The target is a JDVT-CTERM system CAAX-type protease from Geovibrio.

Target sequence: MERKNIILLTAFSLGAAYFGARILFLGGSFVFDSSKVLRYLLLAPVAEELFFRGVMQEWLERLKLPSLYAVSSANIAVSVVFAVFHLWGGESLHAFLVFFPSVVFGCLYSEYRSVLPCVLCHAFYNLNVMIV

Starting binder: QSPFLRYLMFMLEAAEEFVADARRQVRDLADAADDDDDRERLRDLARALATKLSTLRKFRAFYRGVADNYDELAN

Modelled complex:
């Protein structure tokens, strides 16, 4: 199996496992809310991944910095900025936690060199806003 | 305009400005290049940046349209 397919499967499986844990062990319920679809499943993932992966990570990876396994130095740097930008959005606890999903999106970008898998995984992770 | 849309618009505008600036710098380097191979490589990069810039401009226009007409996010 190609490395990029393993990383894609792992990324989606991590999200599915997290959602499963929230529903089965943490008392969450999935409640579809159509008013959140445009905002969290389309607008945010597309704009954020175009900027953070399509521009920032793409440019930083041209510097050929060291990597640890599938996680480049550029990915870590972008993920820190991603978390900081979410503090700017006014949700400090949320900002700390988004660092880890951002690293996953960065791993997808490093392997696929395309924003599309990143947007899809990001949108999938944003289903979290529908677990109440 | 809602803080959510301002945030997304800021990111798309920043991305567009960065790519536009990078494209201008690459074109200037290509125009100054002495070696034919280097010049062509730089012109290829400038064309790739132009394509990315065009894509970013289309997305920014889409988001602008959403911001102008989407009461749920703006109100």
């Amino acid at each position: 199996m190609e490395r990029k397919n393993i990383i894609l499967l792992t990324a989606f499986s991590l999200g599915a496992a997290y959602f499963g844990a929230r529903i089965l062990f943490l008392g969450g319920s999935f409640v579809f809310d159509s008013s959140k679809v445009l905002r969290y499943l389309l607008l945010a993932p597309v704009a954020e991944e175009l900027f953070f992966r399509g521009v920032m990570q793409e440019w930083l990876e041209r510097l050929k910095l060291p990597s640890l396994y599938a996680v480049s130095s550029a990915n870590i740097a972008v993920s820190v900025v991603f978390a900081v930008f979410h503090l700017w959005g006014g949700e400090s606890l949320h900002a700390f936690l988004v660092f880890f999903p951002s690293v996953v999106f960065g791993c997808l970008y490093s392997e696929y060199r395309s924003v599309l898998p990143c947007v899809l995984c990001h949108a999938f992770y944003n289903l979290n806003v529908m677990i109440v | 305009q809602s803080p959510f849309l301002r945030y997304l618009m800021f990111m798309l505008e920043a991305a567009e400005e960065f790519v536009a600036d990078a494209r201008r710098q690459v074109r200037d380097l290509a125009d100054a290049a002495d070696d034919d191979d280097d010049r062509e490589r730089l012109r290829d990069l400038a064309r790739a940046l132009a394509t990315k810039l065009s894509t970013l401009r289309k997305f920014r226009a889409f988001y602008r349209g959403v911001a102008d007409n989407y009461d749920e996010l703006a109100n």

All structures and binding outcomes here are computed, with no experimental measurement behind them.

The first step is L56W+Y63I, and its predicted binding trails far behind that of the starting design, which remains the incumbent. In the binder's second helix, Leu56 only grazes the target, while Tyr63 lies against target Leu43, Val46 and Ala47 and hydrogen-bonds to the backbone of Leu43 and Ala47. The variant cannot be placed reliably. Isoleucine lacks the hydroxyl for those bonds, though the bulky tryptophan may also contribute.

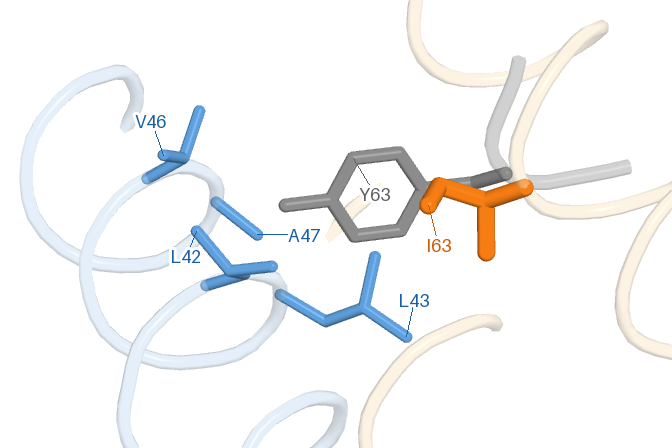
Y63I beside target Leu43, Val46 and Ala47, with the old side chain gray, the new one orange and target residues blue. The close-ups each come from a single predicted structure, whose polar contacts are dashed; a bond that most other predictions lack is treated as absent in the text.

A22S gives predicted parity with the incumbent and is not kept. Ala22, in the binder's first helix, touches target Trp59, whereas serine finds no lasting partner. That small contact appears dispensable.

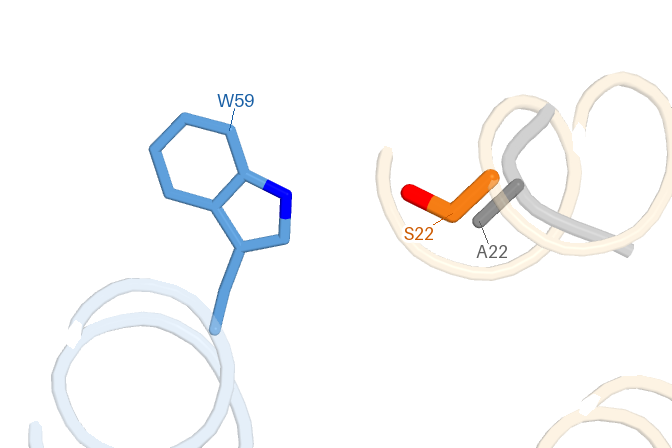
A22S beside target Trp59.

The modelled affinity of F4L+M11R comes out far behind. On the binder's first helix, Phe4 rests against target Arg39 and Ala44, and Met11 sits among target Glu48, Phe51, Phe52 and Phe85. No dependable complex emerges for the variant. Burying a charge in this largely aromatic pocket is plausibly costly despite the nearby glutamate, but the smaller side chain at position 4 could matter too.

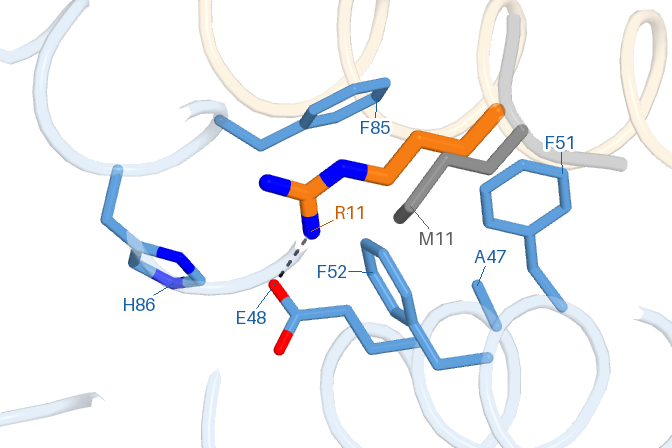
M11R among target Glu48, Phe51, Phe52 and Phe85.

With A22V, computed binding is on par with the incumbent's, so alanine stays. Valine, like serine, gives up the contact with target Trp59 at no apparent cost.

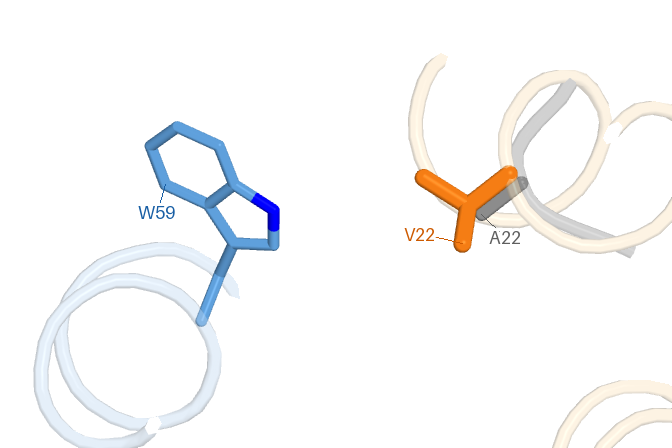
A22V beside target Trp59.

With Y7M+F18Y, affinity is expected to fall sharply. Binder Met7 keeps the original tyrosine's contact with target Phe85 but not Glu48, and binder Tyr18 keeps target Val55 but not Trp59. Binder Leu12, Ala15 and Ala22 also lose contacts, while binder Phe62 gains target Leu43. This suggests that the first helix sits less snugly, without showing which substitution is responsible.

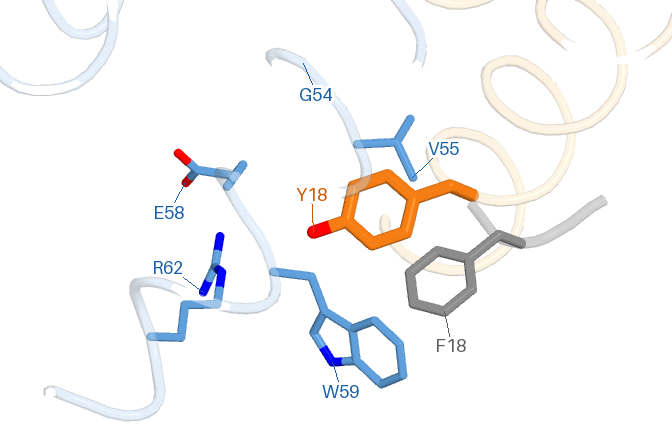
F18Y near target Val55, Glu58 and Trp59.

Predicted binding by F18L+L56H resembles that of the incumbent, which stays. Binder Leu18 holds target Val55 without reaching Trp59. Binder His56 settles against target Leu50, which binder Leu12 releases. These changes may offset one another, or each may matter little.

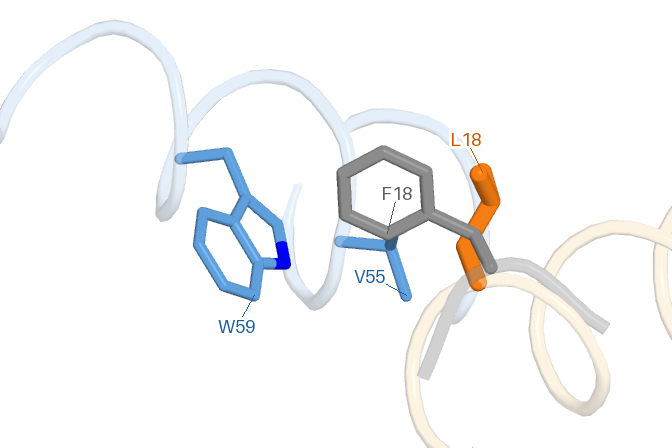
F18L beside target Val55 and Trp59.

A15E+F59L brings a large loss of predicted affinity. In the incumbent, Ala15 faces target Phe51, and Phe59 in the second helix covers target Val46 and Leu50. The variant has no trustworthy placement. A carboxylate against a nonpolar surface and the removal of a broad ring are both plausible causes.

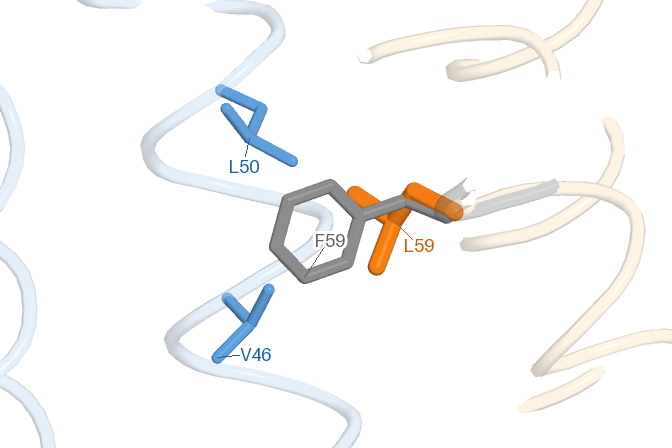
F59L laid onto the earlier design's pose, beside target Val46 and Leu50.

The computed affinity of Q1P comes out ahead, and this variant becomes the incumbent. Neither glutamine nor proline at the binder's N-terminus makes lasting contact with the target, so the contacts do not explain the gain.

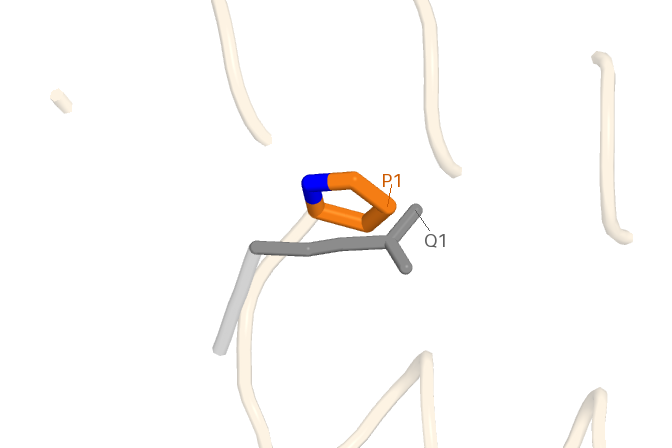
Q1P, with no target residue close enough to be drawn.

For A15F+F59I, modelled binding is much weaker than the new incumbent's. Binder Ala15 touches target Phe51 and Val55, while phenylalanine there meets Leu50, Gly54 and Val55. Binder Ile59 loses the old ring's hold on target Val46 and Leu50, and binder Leu12 also loses Leu50, although binder Met11 gains target Phe85. Crowding at position 15, a gap at 59, or both could account for the result.

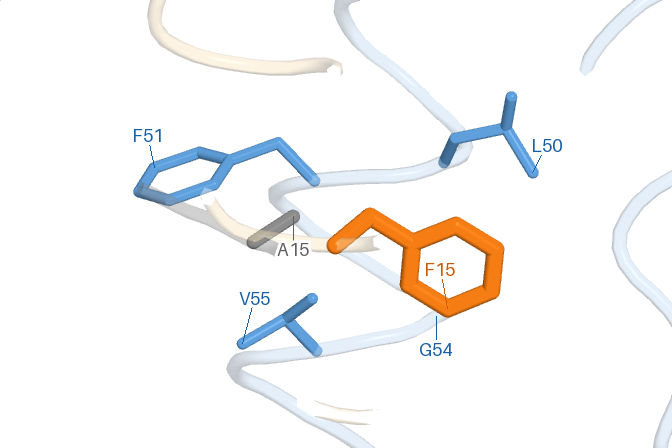
A15F among target Leu50, Phe51, Gly54 and Val55.

With F18Y+F59Y, affinity is predicted to drop steeply. Binder Tyr18 retains target Val55 and Trp59, while binder Tyr59 retains target Leu50 but loses Val46. So small a change in contacts hardly explains the drop. One possibility is that an added hydroxyl is shielded from water without gaining a hydrogen-bond partner.

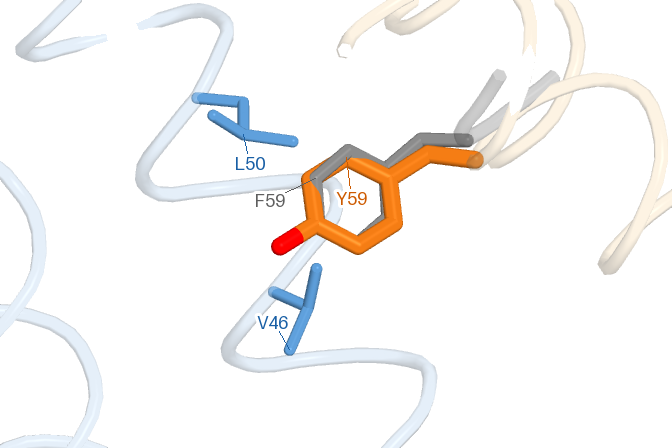
F59Y beside target Val46 and Leu50.

Computed binding by F18I matches that of the incumbent, so phenylalanine stays. Isoleucine keeps target Val55 and loses Trp59, as leucine does. A nonpolar side chain against Val55 therefore seems sufficient here, aromatic or not.

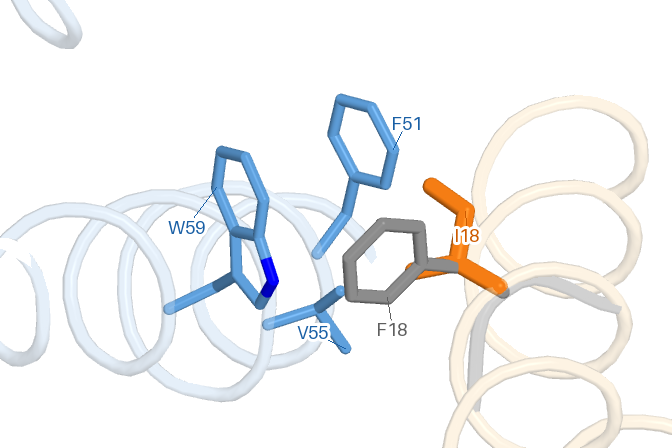
F18I near target Phe51, Val55 and Trp59.

A15G+G65W yields a gain in predicted affinity, and both substitutions join Q1P in the incumbent. Without its methyl group, binder position 15 only brushes target Phe51 and Val55. Position 65, in the binder's second helix, has no persistent target contact before or after. Elsewhere, binder Met11 gains target Phe85, and binder Lys52 now rests against target Gly54. Glycine may allow a closer approach, or tryptophan may steady the binder's fold, but neither is tested alone.

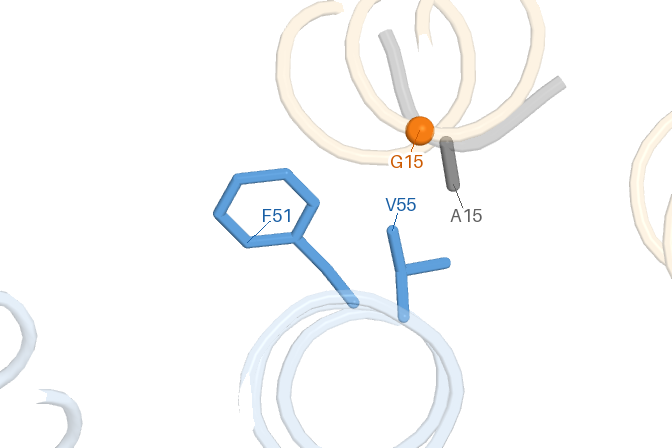
A15G beside target Phe51 and Val55.

The modelled affinity of M9I+A22K comes out even, and the pair is not adopted. Position 9 in the binder's first helix stays off the target, while Lys22 preserves the contact with target Trp59, perhaps through its long aliphatic stem. Binder Leu56 gains target Val55, as binder Val66 and Leu73 lose target Leu43 and Arg39, respectively.

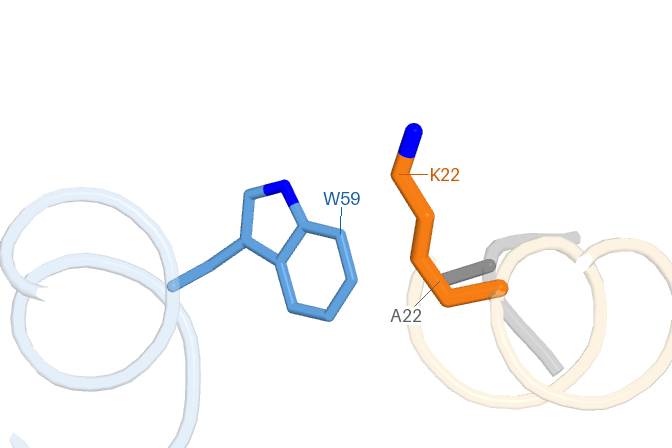
A22K beside target Trp59.

For M11Y, predicted binding is level with the incumbent's, and methionine stays. Tyrosine meets the same target residues, Glu48, Phe51, Phe52 and Phe85, while binder Phe4, Tyr7 and Val66 shed some contact. The pocket seems to accept a larger uncharged side chain without rewarding it.

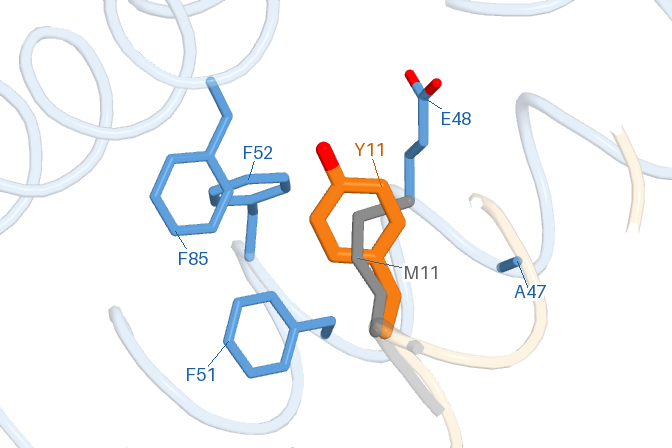
M11Y among target Glu48, Phe51, Phe52 and Phe85.

With Y7F, affinity is expected to decrease greatly. Binder Tyr7 lies against target Glu48 and Phe85, and removing just its hydroxyl leaves no reliable bound arrangement. A polar role near Glu48 would fit this result and the earlier one involving Y7M, although no specific hydrogen bond is identified.

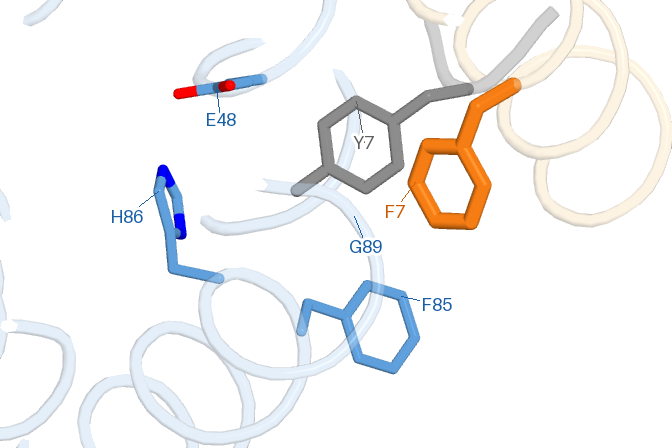
Y7F laid onto the earlier design's pose, near target Glu48, Phe85 and His86.

Modelled binding by F59W resembles that of the incumbent, which is retained. Tryptophan covers target Val46 and Leu50 as phenylalanine does, though binder Met11 loses target Phe85. Spanning both nonpolar residues may be what counts, since neither isoleucine nor tyrosine does so in the paired substitutions.

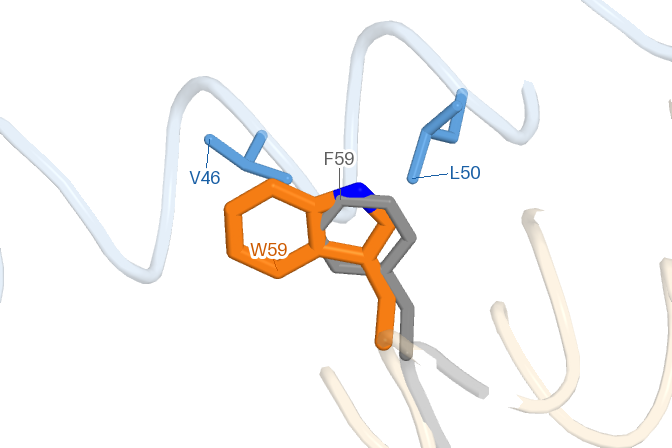
F59W beside target Val46 and Leu50.

Y63A leads to a loss of predicted affinity and is dropped. Alanine gives up the tyrosine's packing and backbone hydrogen bonds at target Leu43 and Ala47, and binder Leu12 and Val66 also lose contacts. Binder Phe59 picks up Leu43 and Ala47, and binder Glu72 gains a backbone hydrogen bond with target Arg39, which may cushion the loss.

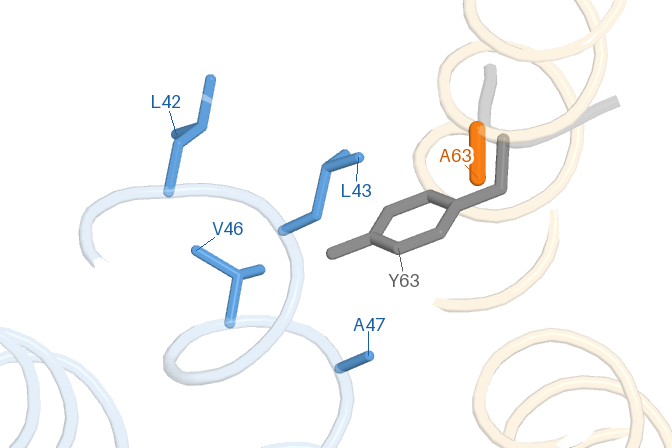
Y63A beside target Leu43, Val46 and Ala47.

The best design overall is Q1P+A15G+G65W. Its interface is modelled with confidence, and it is predicted to bind far better than the starting binder.

Final binder: PSPFLRYLMFMLEAGEEFVADARRQVRDLADAADDDDDRERLRDLARALATKLSTLRKFRAFYRWVADNYDELAN

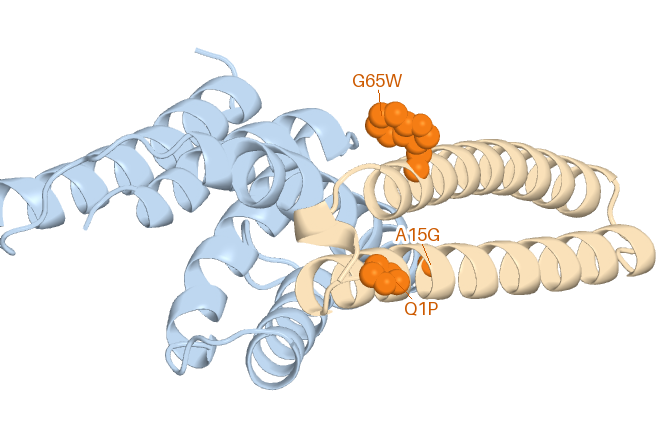
The final complex, with the target pale blue, the binder pale orange and side chains that differ from the start as orange spheres.

The predictions favor two helices that present a mostly nonpolar face to this target, with tyrosines at binder positions 7 and 63. These have the clearest support from single substitutions: Tyr7 appears to need its hydroxyl beside target Glu48 and Phe85, and Tyr63 combines packing with hydrogen bonds to the backbone of target Leu43 and Ala47.

Binder position 11 suits methionine or tyrosine in the target's phenylalanine-rich pocket. Position 18 accepts phenylalanine, isoleucine or leucine against target Val55, and position 59 accepts phenylalanine or tryptophan across target Val46 and Leu50. Position 22 is permissive. The favored design keeps Pro1 and the Gly15 and Trp65 pair, though the basis of their benefit is uncertain. Binder Phe4, Leu8, Leu12 and Val19 add nonpolar packing, binder Lys52 hydrogen-bonds to the backbone of target Gly54, and binder Glu72 forms a salt bridge with target Arg39, but none of these is tested individually.

The predictions argue against removing the hydroxyl of binder Tyr7 or truncating Tyr63. More tentatively, because the evidence comes from paired substitutions, they disfavor arginine at binder position 11, bulk or charge at 15, smaller aliphatic side chains at 59, and added hydroxyls at 18 and 59.